# Mutating a nanobody against the toxin RelE

The starting design is a nanobody (VHH) modelled against RelE, a bacterial addiction module toxin.

Target sequence: MDEGRTRAVTPAWAVEFHEDSDADCPVRDFLDALDRRRAKIVAVIGLLAERGPTLPFPYSSHVRGKVRELRAHYGKERYRVLYFAAPDGVFVLLHALRKSSSEIPEGDVRIAEGRMKRYLEQREGG

Starting nanobody: QVQLQESGGGLVQPGGSLRLSCAASGLTRSIMSMGWFRQAPGKEREFVAMIFSYSDFTDYADSVKGRFTISRDNGKNTVYLQMDSLKPEDTAVYYCAASKRFIANPDIEELYSSWGQGTQVTVSS

The predicted pose of the binder on its target:
């Protein structure tokens, strides 16, 4: 008898890219441009999917309102992926940047906030 | 909308090899993961393998680890399943599946929103 693995019922955390209605997918574009360097960012995305809302510093930190940041580095290069927790255990990646100063620029935060608003409006239609 | 088309199935002897392909078309930029499932006659469909869009993350069912390899062709939105050391118990219809989400538990079928039509793999002497 082939003993099939009985799967424990656990909350299914998931991560997705935000995209605008014209198939514009800015976080994917950012990762594609990084080539090999993206490995550290992809690893932290994996941790977010695995641990969900309990993902701790230094991998995740609060930014503003509902917006949080994923934190990764490759050598001395510091990367951030701005995201938020949507309903039903989905984390939505909104905006990515290479950090060149101690704080995330206000413009980058506003881009993420605008995308979050558009994401939530798209879900109102459904 | 994402459409998936499998190819590469067939008849093979035990110990042989096959390579399955799954080509995605449509709104493919939102695909974050792709995977393979299989269904043998009279059995429930079961997870085989999954690959993340960036080829850095793969996962496999225990029954195929070390024998099957999932891979992705950069720029073609195509995933492959290389199946080596095939056994009669690998006989099944193999289905490609895609999700716009990276999924920590890739064996949960409900998390895949697009499915192919399936390709038959038969391993017999």
């Amino acid at each position: 008898m082939d003993e099939g693995r009985t799967r424990a019922v656990t909350p299914a955390w998931a991560v997705e890219f935000h995209e605008d209605s014209d198939a514009d997918c800015p976080v994917r574009d950012f990762l594609d441009a990084l080539d090999r360097r993206r490995a550290k960012i992809v690893a932290v995305i994996g941790l977010l999917a695995e641990r969900g809302p309990t993902l701790p510093f230094p991998y995740s930190s609060h930014v503003r309102g509902k917006v949080r940041e994923l934190r990764a580095h490759y050598g001395k290069e510091r990367y951030r992926v701005l995201y938020f927790a949507a309903p039903d255990g989905v984390f939505v990646l909104l905006h990515a940047l290479r950090k060149s100063s101690s704080e995330i620029p206000e413009g980058d935060v506003r881009i993420a906030e605008g995308r979050m608003k558009r994401y939530l409006e798209q879900r109102e239609g459904g | 909308q994402v459409q998936l088309q499998e190819s590469g199935g067939g008849l093979v002897q035990p110990g042989g090899s096959l390579r399955l392909s799954c080509a995605a078309s449509g709104l493919t930029r939102s695909i974050m993961s792709m995977g393979w499932f299989r269904q043998a006659p009279g059995k429930e469909r079961e997870f085989v393998a999954m690959i993340f869009s960036y080829s850095d993350f793969t996962d496999y069912a225990d029954s195929v680890k070390g024998r099957f390899t999932i891979s992705r062709d950069n720029g073609k939105n195509t995933v492959y399943l290389q199946m080596d050391s095939l056994k009669p118990e690998d006989t099944a219809v193999y289905y490609c599946a895609a999700s716009k989400r990276f999924i920590a538990n890739p064996d949960i079928e409900e998390l895949y929103s697009s499915w192919g039509q399936g390709t038959q793999v038969t391993v017999s002497s």

Numbering is sequential along each chain. All structures and binding changes here come from computation, not experiment.

In CDR1, R29 forms a salt bridge with target D29, the backbone hydrogen-bonds to target R28, and M32 rests on target E16 and F17. CDR2 sets F52 and Y54 against target V42. In CDR3, R101 pairs with target E16, while F102 makes a backbone hydrogen bond with target V15.

Each candidate mutates the reference, the best nanobody so far.

## L27->G/Y54->F/N105->R

What follows from one mutation in each CDR?

Prediction: Binding is improved, and this candidate becomes the reference. F54, lacking tyrosine's hydroxyl, keeps target F17, R28, L31 and V42 but leaves R38. Phenylalanine plausibly suits this largely hydrophobic patch. G27 and R105 only graze the target, while S30 gains a hydrogen bond to target E19. No mutation can take sole credit.

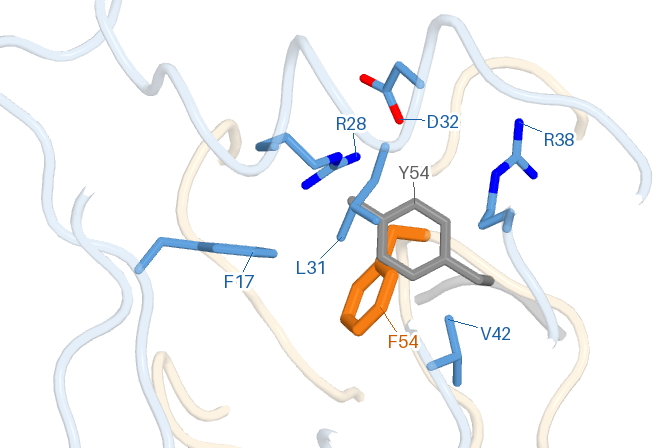
Y54->F among target F17, R28, L31 and V42, with the old side chain gray, the new one orange and target residues blue. Throughout, dashed lines are the polar contacts of just the one model drawn; the text goes by what most predictions agree on, which may be fewer bonds.

## S55->I/L111->I

Does isoleucine help in CDR2 and CDR3?

Prediction: Binding is essentially unchanged, so the reference stays. I55 touches target V42 just as serine did, and position 111 loses only a faint contact with target A12. The extra hydrophobic bulk at 55 finds no new partner.

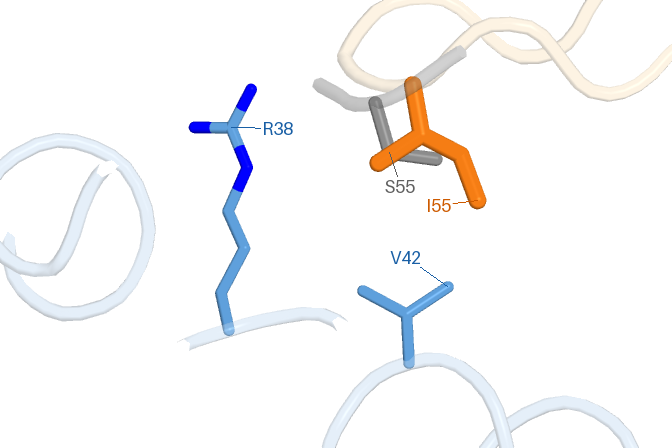
S55->I beside target R38 and V42.

## R29->N/S53->A/F54->Y

What if CDR1 loses a charge and CDR2 trades hydroxyls?

Prediction: The candidate is expected to be a weaker binder. N29 gives up salt bridges to target D29 and D32, A53 loses serine's hydrogen bond to target R28, and Y54 leaves target L31 and V42. Any of these could contribute.

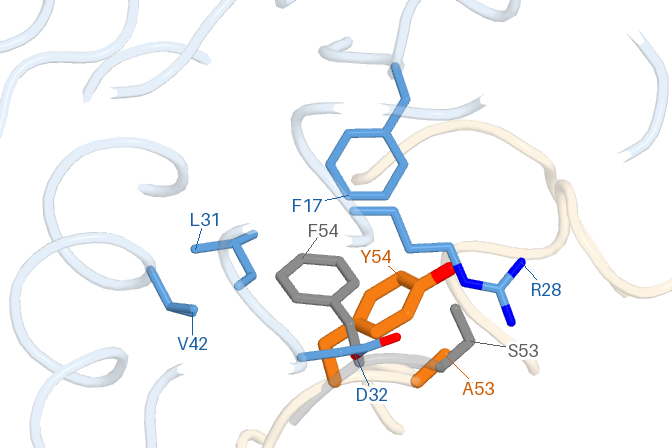
F54->Y and S53->A near target F17, R28, L31 and V42.

## F52->L/F102->V/A104->N

What does replacing aromatic rings in CDR2 and CDR3, along with an alanine, do?

Prediction: The combination is computed to be unfavorable. L52 no longer reaches target V42. V102 keeps its backbone bond but leaves target G46 and A49. N104 adds a hydrogen bond to the backbone of target A49, apparently too little to compensate.

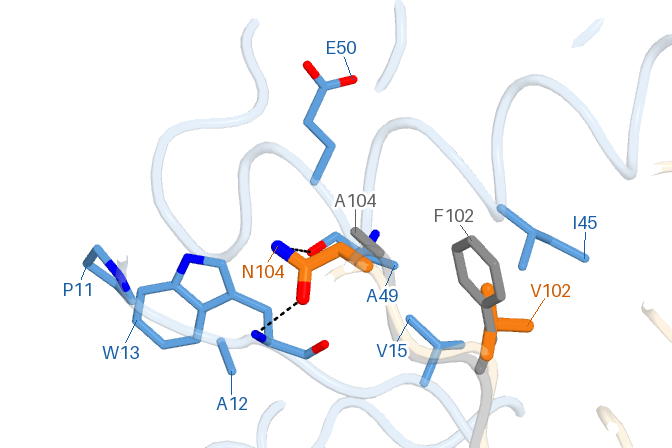
F102->V and A104->N near target V15, A49 and E50.

## G27->L/S30->R

How does CDR1 take larger side chains?

Prediction: Binding is reduced. R30 replaces serine's hydrogen bond to target E19 with a salt bridge, and L27 finds no lasting partner. Meanwhile M32 loses target V15 and S55 loses target V42, suggesting that the added bulk shifts the fit.

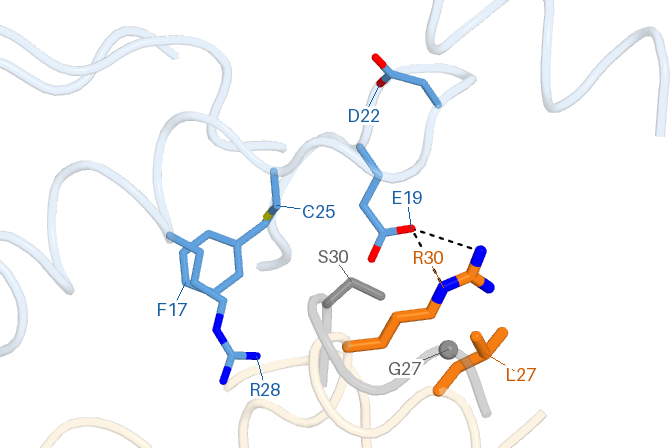
S30->R and G27->L near target F17, E19 and D22.

## R29->Y/F102->D

What about a ring in CDR1 and an acid in CDR3?

Prediction: The pair is strongly harmful, and the nanobody cannot be placed reliably. Tyrosine cannot reproduce arginine's salt bridges to target D29 and D32, and aspartate brings charge to where phenylalanine lay against target G46 and A49. Either could be responsible.

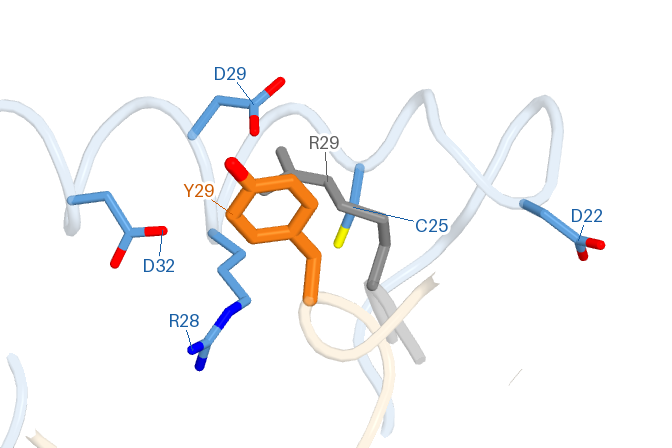
R29->Y near target R28, D29 and D32.

## R105->L/L111->D

What happens when CDR3 exchanges a positive charge for a negative one further along?

Prediction: A much weaker binder is expected. The old residues only brushed target T10, P11 and A12, and the new ones make no consistent contact. F52 also loses target V42, but the contacts do not explain so large a drop.

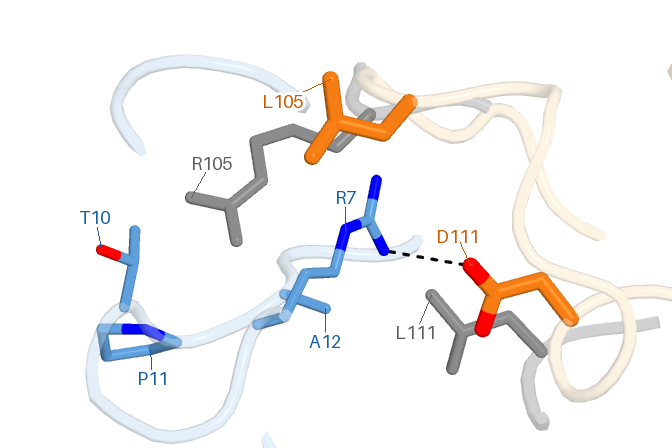
R105->L and L111->D near target T10, P11 and A12.

## S30->G/I103->T

How do smaller residues fare in CDR1 and CDR3?

Prediction: Together they are computed to be favorable, giving a new reference. G30 gives up serine's hydrogen bond to target E19. T103 settles against target P11 and A14, whereas isoleucine only skimmed target W13. Less bulk may let the loops sit better, though the two effects are not separated.

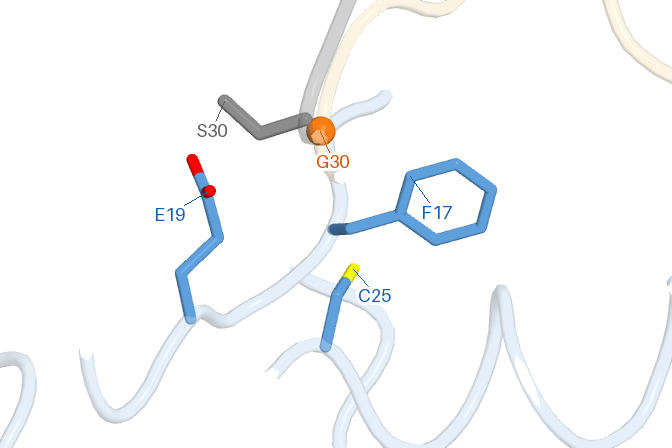
S30->G beside target F17, E19 and C25.

## R101->D/I108->Y

Can CDR3 take a charge reversal and a new ring?

Prediction: Binding is sharply reduced, with no trustworthy model of the complex. R101 formed a salt bridge with target E16, which aspartate would probably repel. Tyrosine may also disturb the spot where I108 met target P11.

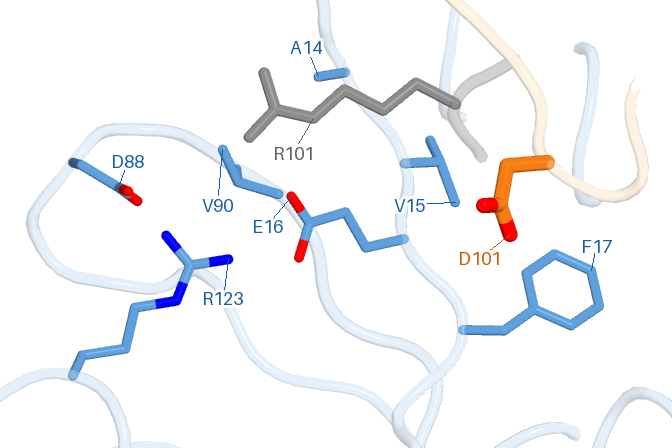
R101->D near target A14, E16 and V90.

## F102->T

What does threonine alone do at this CDR3 position?

Prediction: The mutation is helpful and joins the reference. T102 loses the ring's contact with target A49 but keeps the backbone bond to target V15, and R101 gains contact with target V90. Threonine favors extended backbones, which may suit pairing with this target strand. Valine does too, but its effect was mixed with those of other mutations.

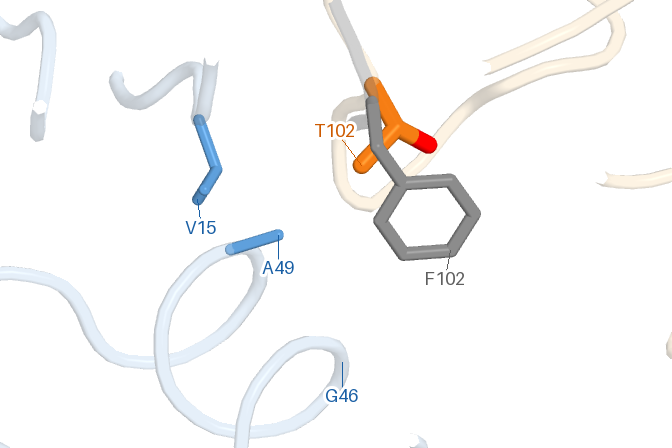
F102->T near target V15, G46 and A49.

## I108->V

Does one carbon fewer in CDR3 matter?

Prediction: The change is harmless but brings no clear gain, so the reference stands. Isoleucine only grazed target V9 and P11, so little seems lost when valine falls short of them.

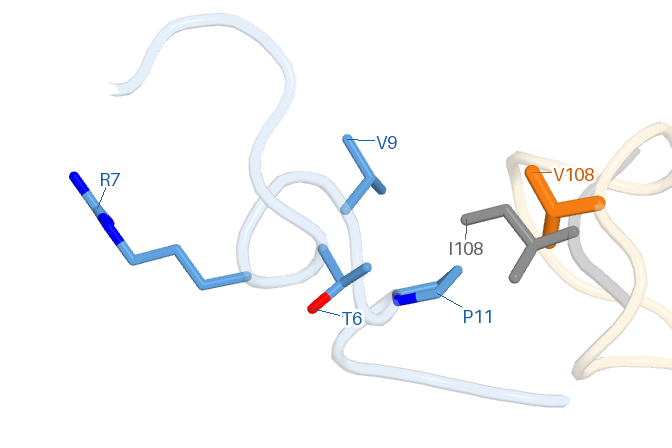
I108->V near target V9 and P11.

## G30->L/S53->D

What comes of leucine in CDR1 and aspartate in CDR2?

Prediction: The candidate is expected to be a far weaker binder. D53 gains a salt bridge with target R28, but positions 30 and 53 lose their backbone bonds to target E19 and R28. With L30 against target E19, K100 loses its salt bridge to that residue, and T103 leaves target P11 and A14. Crowding is a plausible cause.

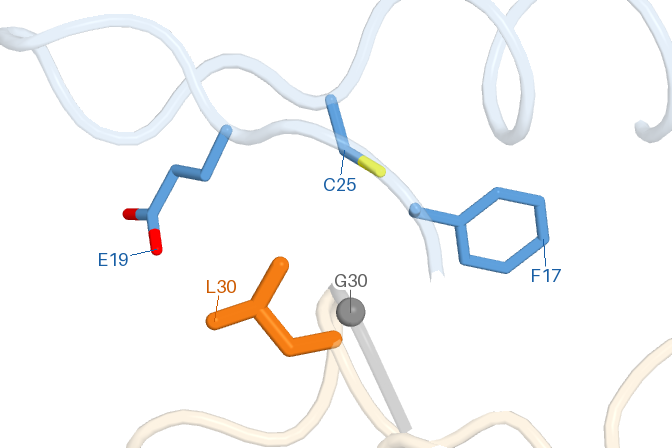
G30->L beside target F17, E19 and C25.

## R29->I

Can a hydrophobic residue stand in for this CDR1 arginine?

Prediction: This single mutation is highly unfavorable and leaves the binding mode uncertain. Isoleucine cannot form salt bridges with target D29 and D32. Those pairings appear to anchor the loop, despite the like charge of target R28 nearby.

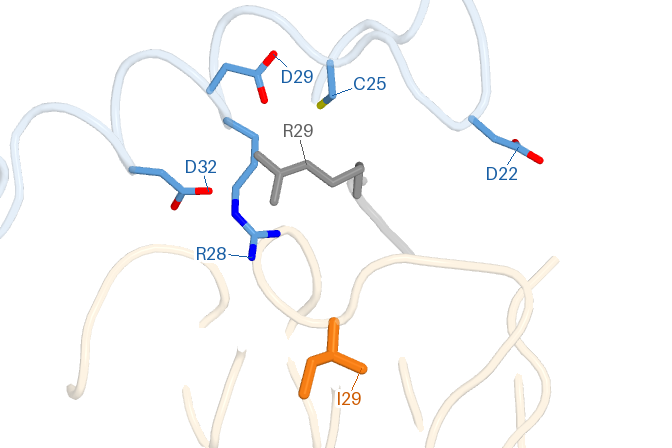
R29->I near target R28, D29 and D32, with the candidate laid onto the reference's pose.

## S53->Q/T103->L/I108->F

How do CDR2 and CDR3 respond to longer side chains?

Prediction: Binding is greatly reduced. Q53 keeps the backbone bond to target R28 and F108 reaches target V9, but L103 loses target P11 and A14. R105 also leaves target P11. CDR3 may be displaced, though no single mutation is isolated.

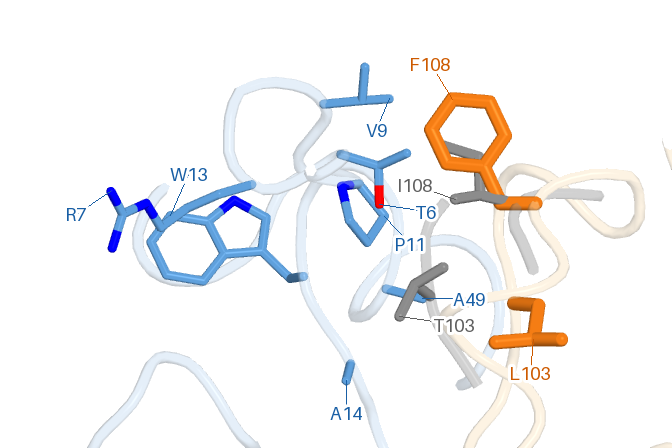
T103->L and I108->F near target V9, P11 and A14.

## R29->E/G30->K

What if CDR1 carries an acid followed by a base?

Prediction: The pair is severely harmful, and no dependable complex emerges. Glutamate would face the like charges of target D29 and D32, arginine's former partners. Lysine adds bulk where glycine's backbone bonded to target E19.

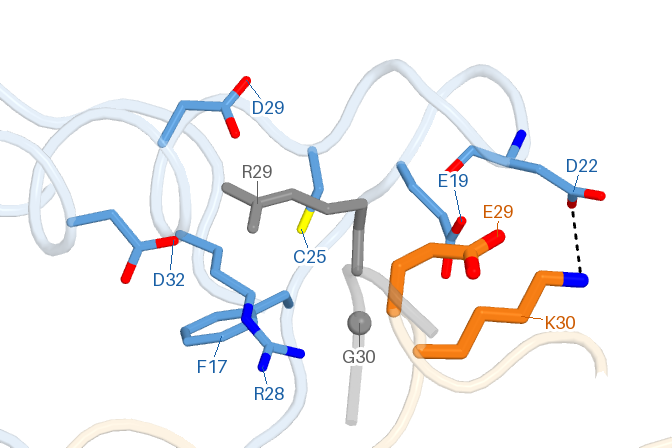
R29->E and G30->K near target E19, D29 and D32.

## G30->R

What does arginine alone do at this CDR1 position?

Prediction: The mutation is computed to be unfavorable. R30 lies against target E19 without forming a salt bridge, and both glycine's backbone bond and the K100 salt bridge to that residue disappear. As with leucine, a large side chain seems to obstruct better interactions.

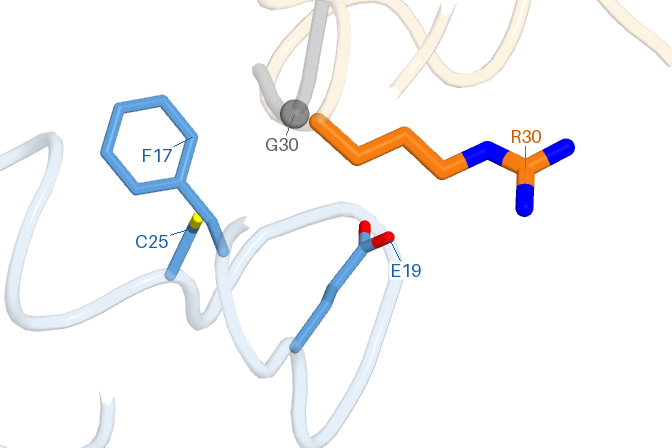
G30->R beside target F17, E19 and C25.

## The final reference

The best design carries L27->G/S30->G/Y54->F/F102->T/I103->T/N105->R. Its interface is modelled with confidence, and it is expected to be a much stronger binder than the start.

Final nanobody: QVQLQESGGGLVQPGGSLRLSCAASGGTRGIMSMGWFRQAPGKEREFVAMIFSFSDFTDYADSVKGRFTISRDNGKNTVYLQMDSLKPEDTAVYYCAASKRTTARPDIEELYSSWGQGTQVTVSS

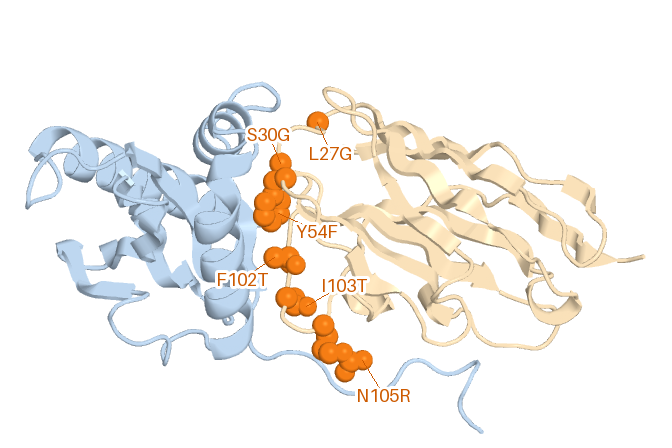
The whole final complex, with the target pale blue, the nanobody pale orange and side chains that differ from the start as orange spheres.

## What this target wants

The predictions favor positive nanobody residues facing the target's acids: R29 at D29 and D32, K100 at E19, and R101 at E16. The evidence is clearest for R29, since every candidate replacing it fares worse.

They also favor glycine at nanobody position 30, with its backbone bonded to target E19, and threonine at 102, with its backbone paired to target V15. More tentatively, they favor T103 against target P11 and A14, S53 beside target R28, and phenylalanines at 52 and 54 over the hydrophobic surface around target V42. Positions 55 and 108 tolerate the aliphatic swaps tried.

The changes to avoid are removing R29, adding bulk at 30 and, judging from combined mutations, enlarging 103 or introducing acids at 101, 102 or 111. A new salt bridge is not enough to improve predicted binding when neighboring contacts are lost with it.